# Mutating an antibody Fv against a Sel1 repeat protein

The target is a Sel1 repeat family protein, or possibly one domain of it, from a gammaproteobacterium. The site is mostly helical, mixing aromatic and aliphatic side chains with many acidic ones.

Target sequence: MKAAEQGDAEAQFHLGLIYDLGDGVPEDNATAMHWYQKAAEQGEVRAQVNLGSMYARGDGVLKDDMAAFNWYQKAAELGFAMAQYNVGVMYDFGRGVPENEVMAVHWYQKSAKQGDFFAQWNLAVKLYNGEGVAEDKVQAYAWIDIAAERSNNSEIIDVKEIIASTLTQAEIAAAENLSIELSKTSDRKAE

Starting heavy and light variable domains: VH: QVQLVQSGAEVKKPGASVKLSCKASGYTSLSYYAHWVRQAPGQSLEWLGWIDFSKGKTQYSQKFQDRVTITRDTSARTSYMELSSLRSGDTAVYFCARSYLLKGLNTLYYWGKGTLVTVSS VL: DIQMTQSPDSLAVSLGERATINCKSSQSLYDEKEKKNLLAWYQQKPGQPPKVLIYWASKRASGVPDRFSASGSGTDFTLTISSLQAADVAVYYCHQSYSDRETFGQGTKVEIK

Here is the predicted structure of the unmutated complex.
């Protein structure tokens, strides 16, 4: 409380989180948003993401996709993987910005390289479909394979098997080698 | 694992409308097609339509296009199907199903348990 | 809309014998761009939703036993159960997704003889 009132951005973020979750206090979205706003204005990336999410859902504020996009973009430009994923989604869905598949893939690639699970999944689908990026089923397999290592999610397993069924044995071997190389980069960034 | 949780059974009079819901629970992507398929007692499957859950684009069966509306709420992870001007022939189990957003593949991999709609005079 | 016609409407087969189900579409289901026939087969047991067996006319879905096989191209497709088991008693549907306006066949009921 005292550190947050004195302008400590991390303390402001944690105070926002306490009210957001109702941890030891009644849940209060308006108060959570107030403290997230203060931390976000100081560049606290987790507060920027949480504030963006509150605007996207309308939690404690009227839903506002443009405000959500602007806060996610600030955190994404600071390199926060979850924010990069969310900016990718906003472009992909055309929420808060005009739909743009090329920009969606751009941000998914940045986020996926940092180990973001949903960015890896969405990037694999974009590569398989050739949406916003040239079709590349080998690279699509590589990214879905990385995402599958982090989850027993049946959808990812199904998507991996479907993509594999479109590849030759040689292409599968190439994709598995690529998966190993990309996973080394992702593991370093996720550390 | 994703589960498709459908709203409860409905009893309706002819001429009314019904709006059914299908919520995706679990850790899942929002990039998929949500489909609606019905089956009258002892009858075949009838495809009603789909919605691209991310972009909101829809396509409807020619038979039902004047009476069916499919919508979604991305925040609630829920698709909706509304059927208007109900008649006794609309008594059926209504399934939601999901296919992956992969080109050249629109196979219905996950199905809800279905919602019974009874239309009686 | 693309009409999907299955034959026979019902089929009684002895345990361990072959069951064959045919599906005919009113137009070709072959997608030149993807080089795939956009036809799937589903199994539906009483009181249950359908379950996918086959996609792309011939590819078994994950977890489907190898006694299920399928073939065909263009307008003529076949599902085969090589050695019928009691668990295979169900209604089987073909389904086209070549058109954005998808359709199902009328179904084929398979029973133990």

Numbering is sequential along each chain. Every structure and binding effect here is computed rather than measured. Each design is compared with the baseline, the best design so far, which is initially the starting Fv.

## Heavy L102G and Y109S

Heavy L102 rests against target V125, Y128 and I162, and heavy Y109 also meets I162. In the prediction, this pair seems to hurt binding badly. The glycine only grazes target N129 and the serine D158, so the likely cost is lost hydrophobic packing.

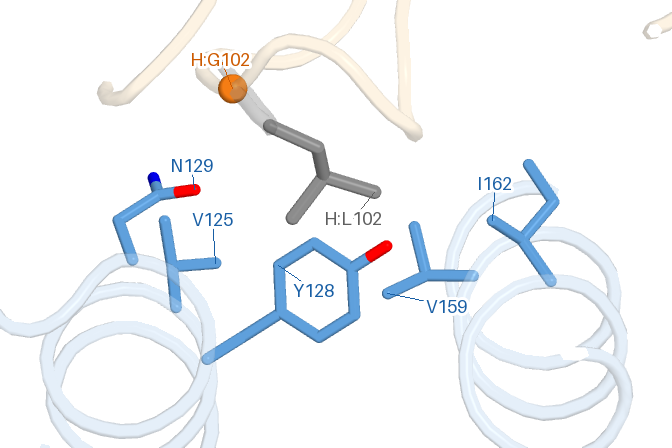
Heavy L102G near target V125, Y128 and I162, with the old side chain gray, the new one orange and target residues blue. Here and below, any dashes link polar atoms that lie close in one sampled model; only those that persist from model to model count as bonds in the text.

## Heavy L30W and Y100G, light S62L

Heavy L30 touches target F93, heavy Y100 lies along E155, D158, V159 and I162, and light S62 hydrogen-bonds to E161. Predicted association is strongly disfavored relative to the baseline. The tryptophan adds target V89 and the leucine meets D158, but the glycine holds nothing steadily. Losing the tyrosine's broad footprint plausibly outweighs the gains.

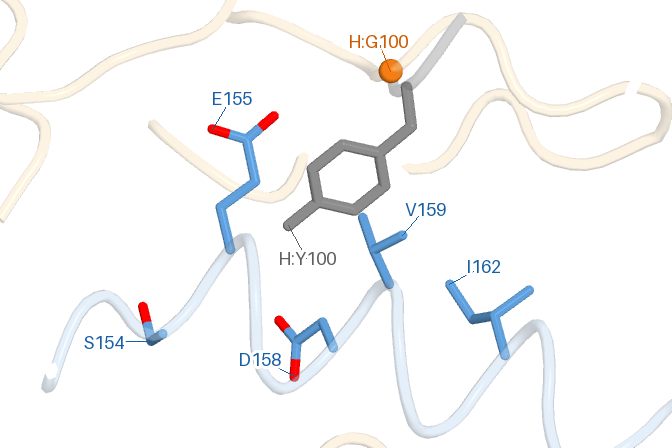
Heavy Y100G near target E155, D158, V159 and I162.

## Heavy T28A and S31W, light E34D

Heavy T28 hydrogen-bonds to target E155, heavy S31 brushes F93 and N122, and light E34 forms a salt bridge with K137. The computed verdict is reduced binding. The tryptophan settles against F93 and N122, but alanine lacks the hydroxyl and aspartate seems too short for the bridge. Either loss could matter.

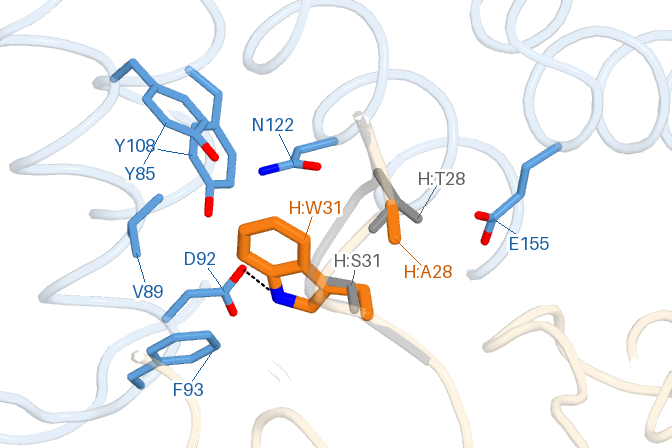
Heavy S31W and T28A near target F93, N122 and E155.

## Heavy S29G and S31Y

Heavy S29 contacts target W121, while heavy S31 sits loosely by F93 and N122. These mutations seem to help predicted binding, and both enter the baseline. The glycine backbone hydrogen-bonds to target E155. The tyrosine lies against D92, N122, V125 and K126 and hydrogen-bonds to D92 and Y108. A ring tipped with a hydroxyl probably suits this partly polar surface, though glycine may share the credit.

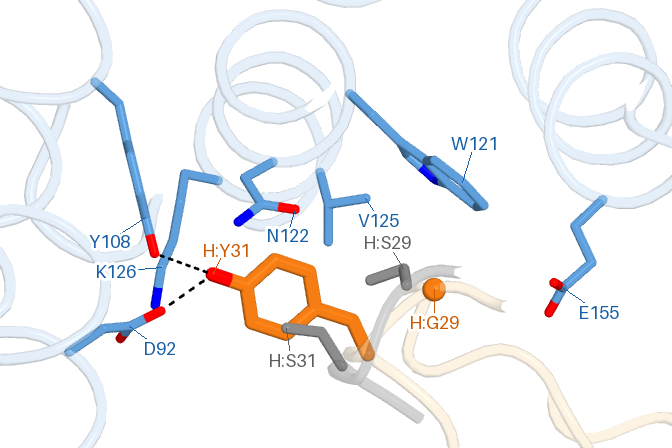
Heavy S31Y and S29G near target D92, Y108, N122 and E155.

## Heavy S54H, Y100H and L101N

Heavy S54 touches target F93, heavy Y100 covers E155, D158, V159 and I162, and the heavy L101 backbone bonds to N129. Modelled association is favored over the baseline, so all three are carried forward. Heavy H54 keeps F93 and hydrogen-bonds to the side chain and backbone of target D92, a plausible source of the gain. Heavy H100 retains E155 and I162, and heavy N101 preserves the backbone bond.

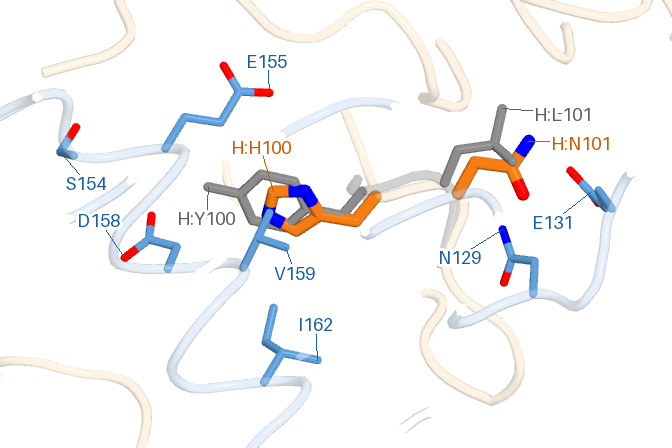
Heavy Y100H and L101N near target N129, E155 and I162.

## Heavy F53L and L105F

Heavy F53 skims target F93, and heavy L105 leans on I162. The predicted verdict is improved binding, and this becomes the baseline. Both new residues keep the same partners, so their own contacts explain little. Elsewhere, heavy Y32 gains a hydrogen bond to target E155 and heavy K103 regains a salt bridge with E135, perhaps through small loop shifts.

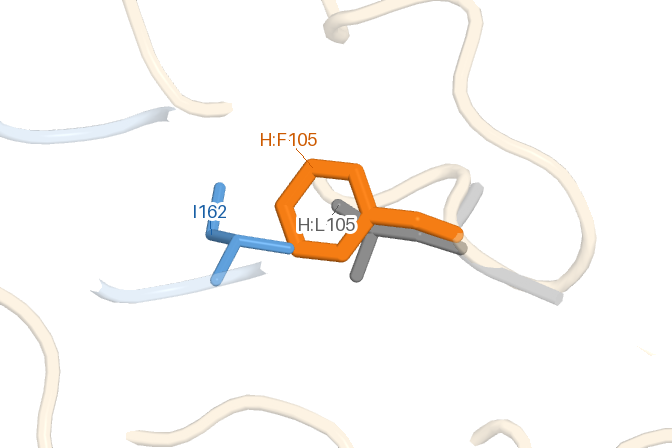
Heavy L105F beside target I162.

## Heavy L102W and K103L

Heavy L102 contacts target V125, Y128 and I162. Heavy K103 pairs with E135 and bonds through its backbone to Y128 and N129. The mutations seem to hurt modelled binding. The tryptophan trades I162 for V159 and I163, while the leucine meets Y128 and I162. This added hydrophobic contact apparently cannot replace the lysine's polar bonds, or the larger ring may fit poorly.

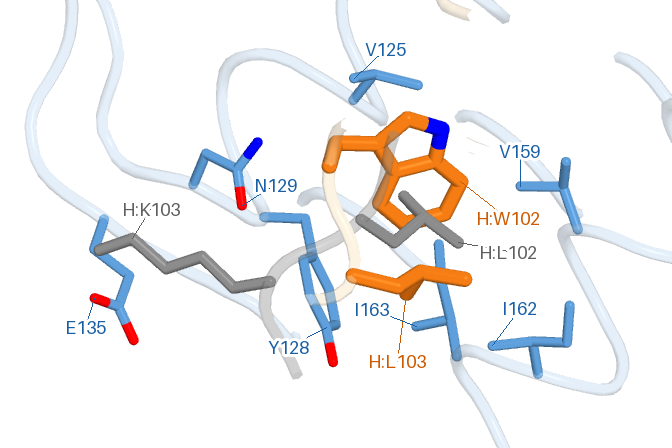
Heavy L102W and K103L near target Y128, E135 and I162.

## Heavy Y31S and Y109S

Heavy Y31 hydrogen-bonds to target D92 and Y108 amid extensive packing, and heavy Y109 covers D158 and I162. Computed association is heavily disfavored against the baseline. Heavy S31 scarcely reaches V125, and heavy S109 has no stable partner. Serine is probably too small, although the loss cannot be divided between the positions.

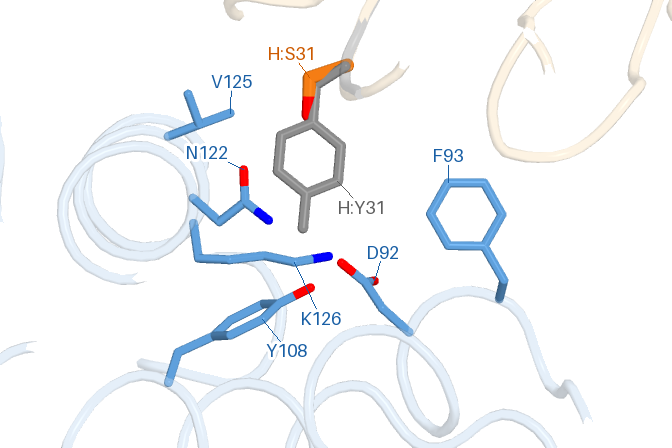
Heavy Y31S near target D92, Y108 and V125.

## Heavy N101D, L102M and F105Y

The heavy N101 backbone bonds to target N129, heavy L102 touches V125, Y128 and I162, and heavy F105 meets I162. The verdict is reduced predicted binding. The aspartate keeps its backbone bond but sits near target E131, where like charges may repel. The methionine exchanges V125 for V159 and I163, another possible cost, while the tyrosine retains I162.

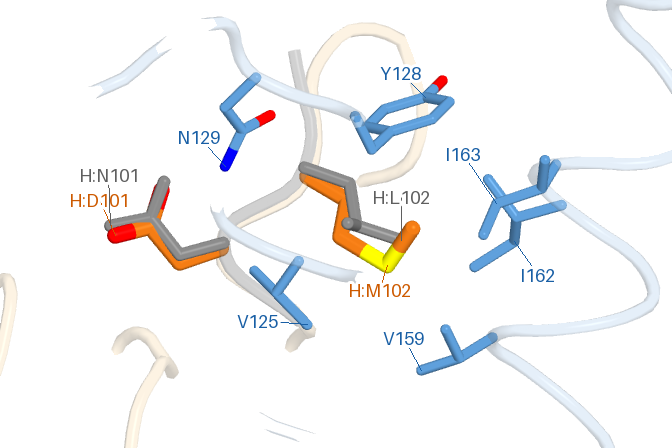
Heavy L102M and N101D near target V125, Y128 and N129.

## Heavy G29K and Y109R

The heavy G29 backbone bonds to target E155, and heavy Y109 lies over D158 and I162. This pair seems to weaken computed binding. The lysine adds contacts with target Y85, W121 and N122, and the arginine forms a salt bridge with D158. However, the arginine gives up I162, and heavy T28 loses its bond to E155. These losses may outweigh the new contacts.

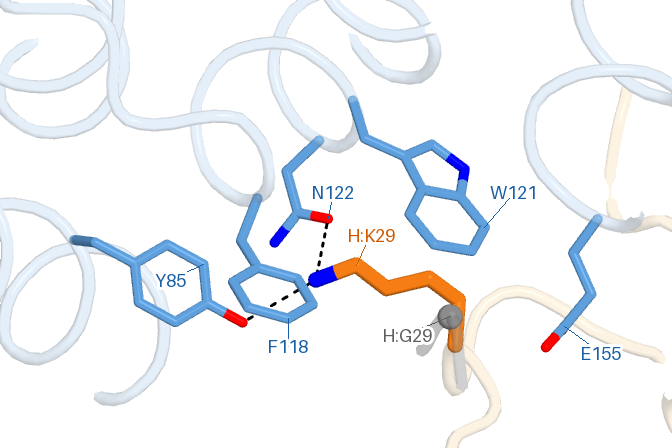
Heavy G29K near target Y85, W121, N122 and E155.

## Heavy Y27F and T28H

Heavy Y27 rests on target F118, and heavy T28 hydrogen-bonds to E155. Predicted association is on par with the baseline, which stays. The phenylalanine shifts to E155, while the histidine takes over F118, adds W121 and bonds to E155 through its backbone. The neighbors appear to redistribute the work.

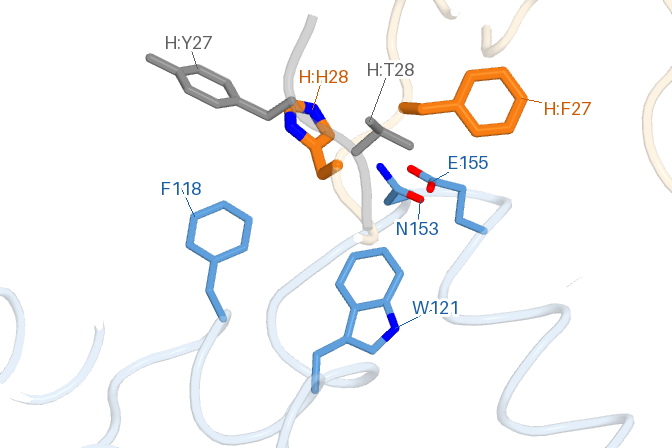
Heavy T28H and Y27F near target F118, W121 and E155.

## Heavy T28L and K55R

Heavy T28 bonds to target E155, and heavy K55 forms salt bridges with E99 and E101. The computed verdict is essentially unchanged binding, so neither is kept. The leucine contacts F118 and W121 and makes a backbone bond to E155, probably compensating for the missing hydroxyl. The arginine preserves the bridges, though it approaches positively charged target K126.

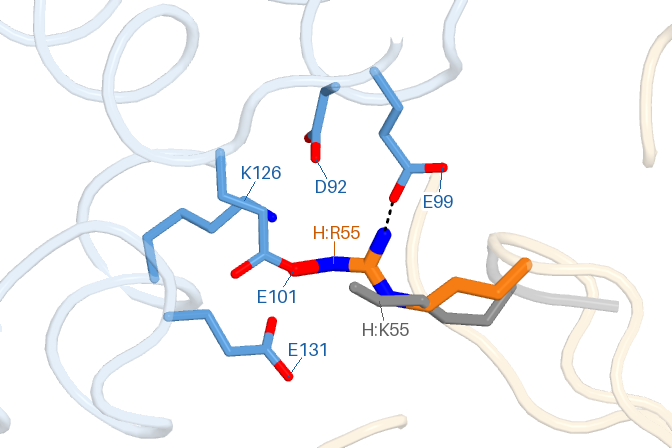
Heavy K55R near target E99, E101 and K126.

## Light Y55I and S62I

Light Y55 grazes target E161, I162 and S165, and light S62 hydrogen-bonds to D158 and E161. The mutations seem not to matter for predicted binding, and the baseline stands. Light I55 has no lasting contact, and light I62 simply rests against E161. The lost bonds may be worth little, or be offset by new packing nearby.

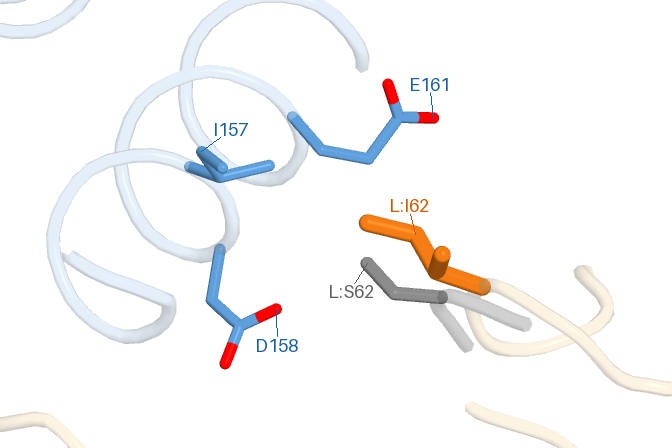
Light S62I near target D158 and E161.

## Heavy T28V and K103L

Heavy T28 bonds to target E155, while heavy K103 engages Y128, N129 and E135. Modelled association is disfavored relative to the baseline. The valine hardly reaches W121 or E155. The leucine keeps the backbone bonds but cannot pair with E135. Both designs containing K103L fall behind, which suggests the charge matters, though neither isolates it.

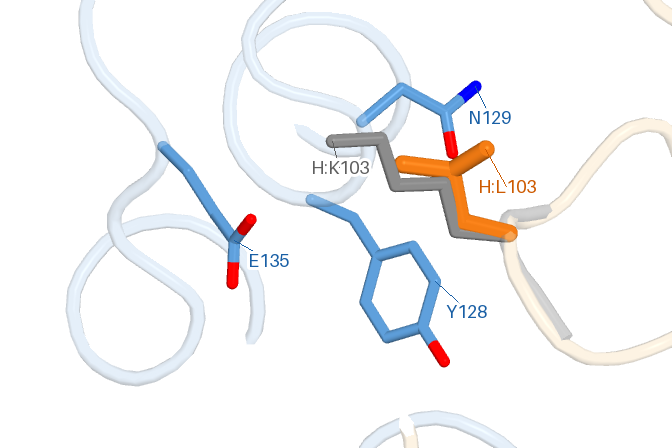
Heavy K103L near target Y128, N129 and E135.

## The resulting Fv

The best design carries heavy S29G, S31Y, F53L, S54H, Y100H, L101N and L105F, with the light chain unchanged. It is predicted to bind far better than the starting Fv, and its modelled interface is confident.

Final sequences: VH: QVQLVQSGAEVKKPGASVKLSCKASGYTGLYYYAHWVRQAPGQSLEWLGWIDLHKGKTQYSQKFQDRVTITRDTSARTSYMELSSLRSGDTAVYFCARSHNLKGFNTLYYWGKGTLVTVSS VL: DIQMTQSPDSLAVSLGERATINCKSSQSLYDEKEKKNLLAWYQQKPGQPPKVLIYWASKRASGVPDRFSASGSGTDFTLTISSLQAADVAVYYCHQSYSDRETFGQGTKVEIK

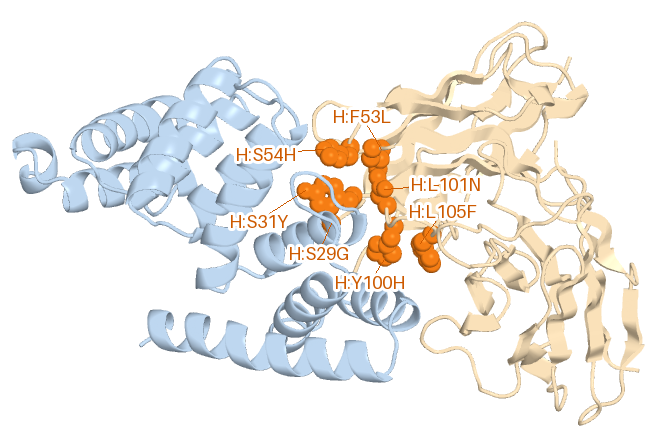
The final complex, with the target pale blue, the binder pale orange and side chains that differ from the start as orange spheres.

## What the target wants

The predictions favor hydrophobic cover for target V125, Y128, V159 and I162: leucine at heavy 102 and rings at heavy 100, 105 and 109. Around target D92, they favor rings that also hydrogen-bond, namely tyrosine at heavy 31 and histidine at heavy 54.

They also favor hydrogen-bond donors from heavy 28, 29 and 32 toward target E155, positive charges at heavy 55 and 103 facing target E99, E101 and E135, and glutamate at light 34 reaching target K137.

Because mutations come in groups, individual warnings remain inferences. The predictions argue against glycine or serine at the main packing positions, replacing heavy L102 or Y109, removing the charge at heavy 103, and placing an acid at heavy 101. Heavy 28 appears to tolerate histidine or leucine, which reach target F118 and W121, better than alanine or valine.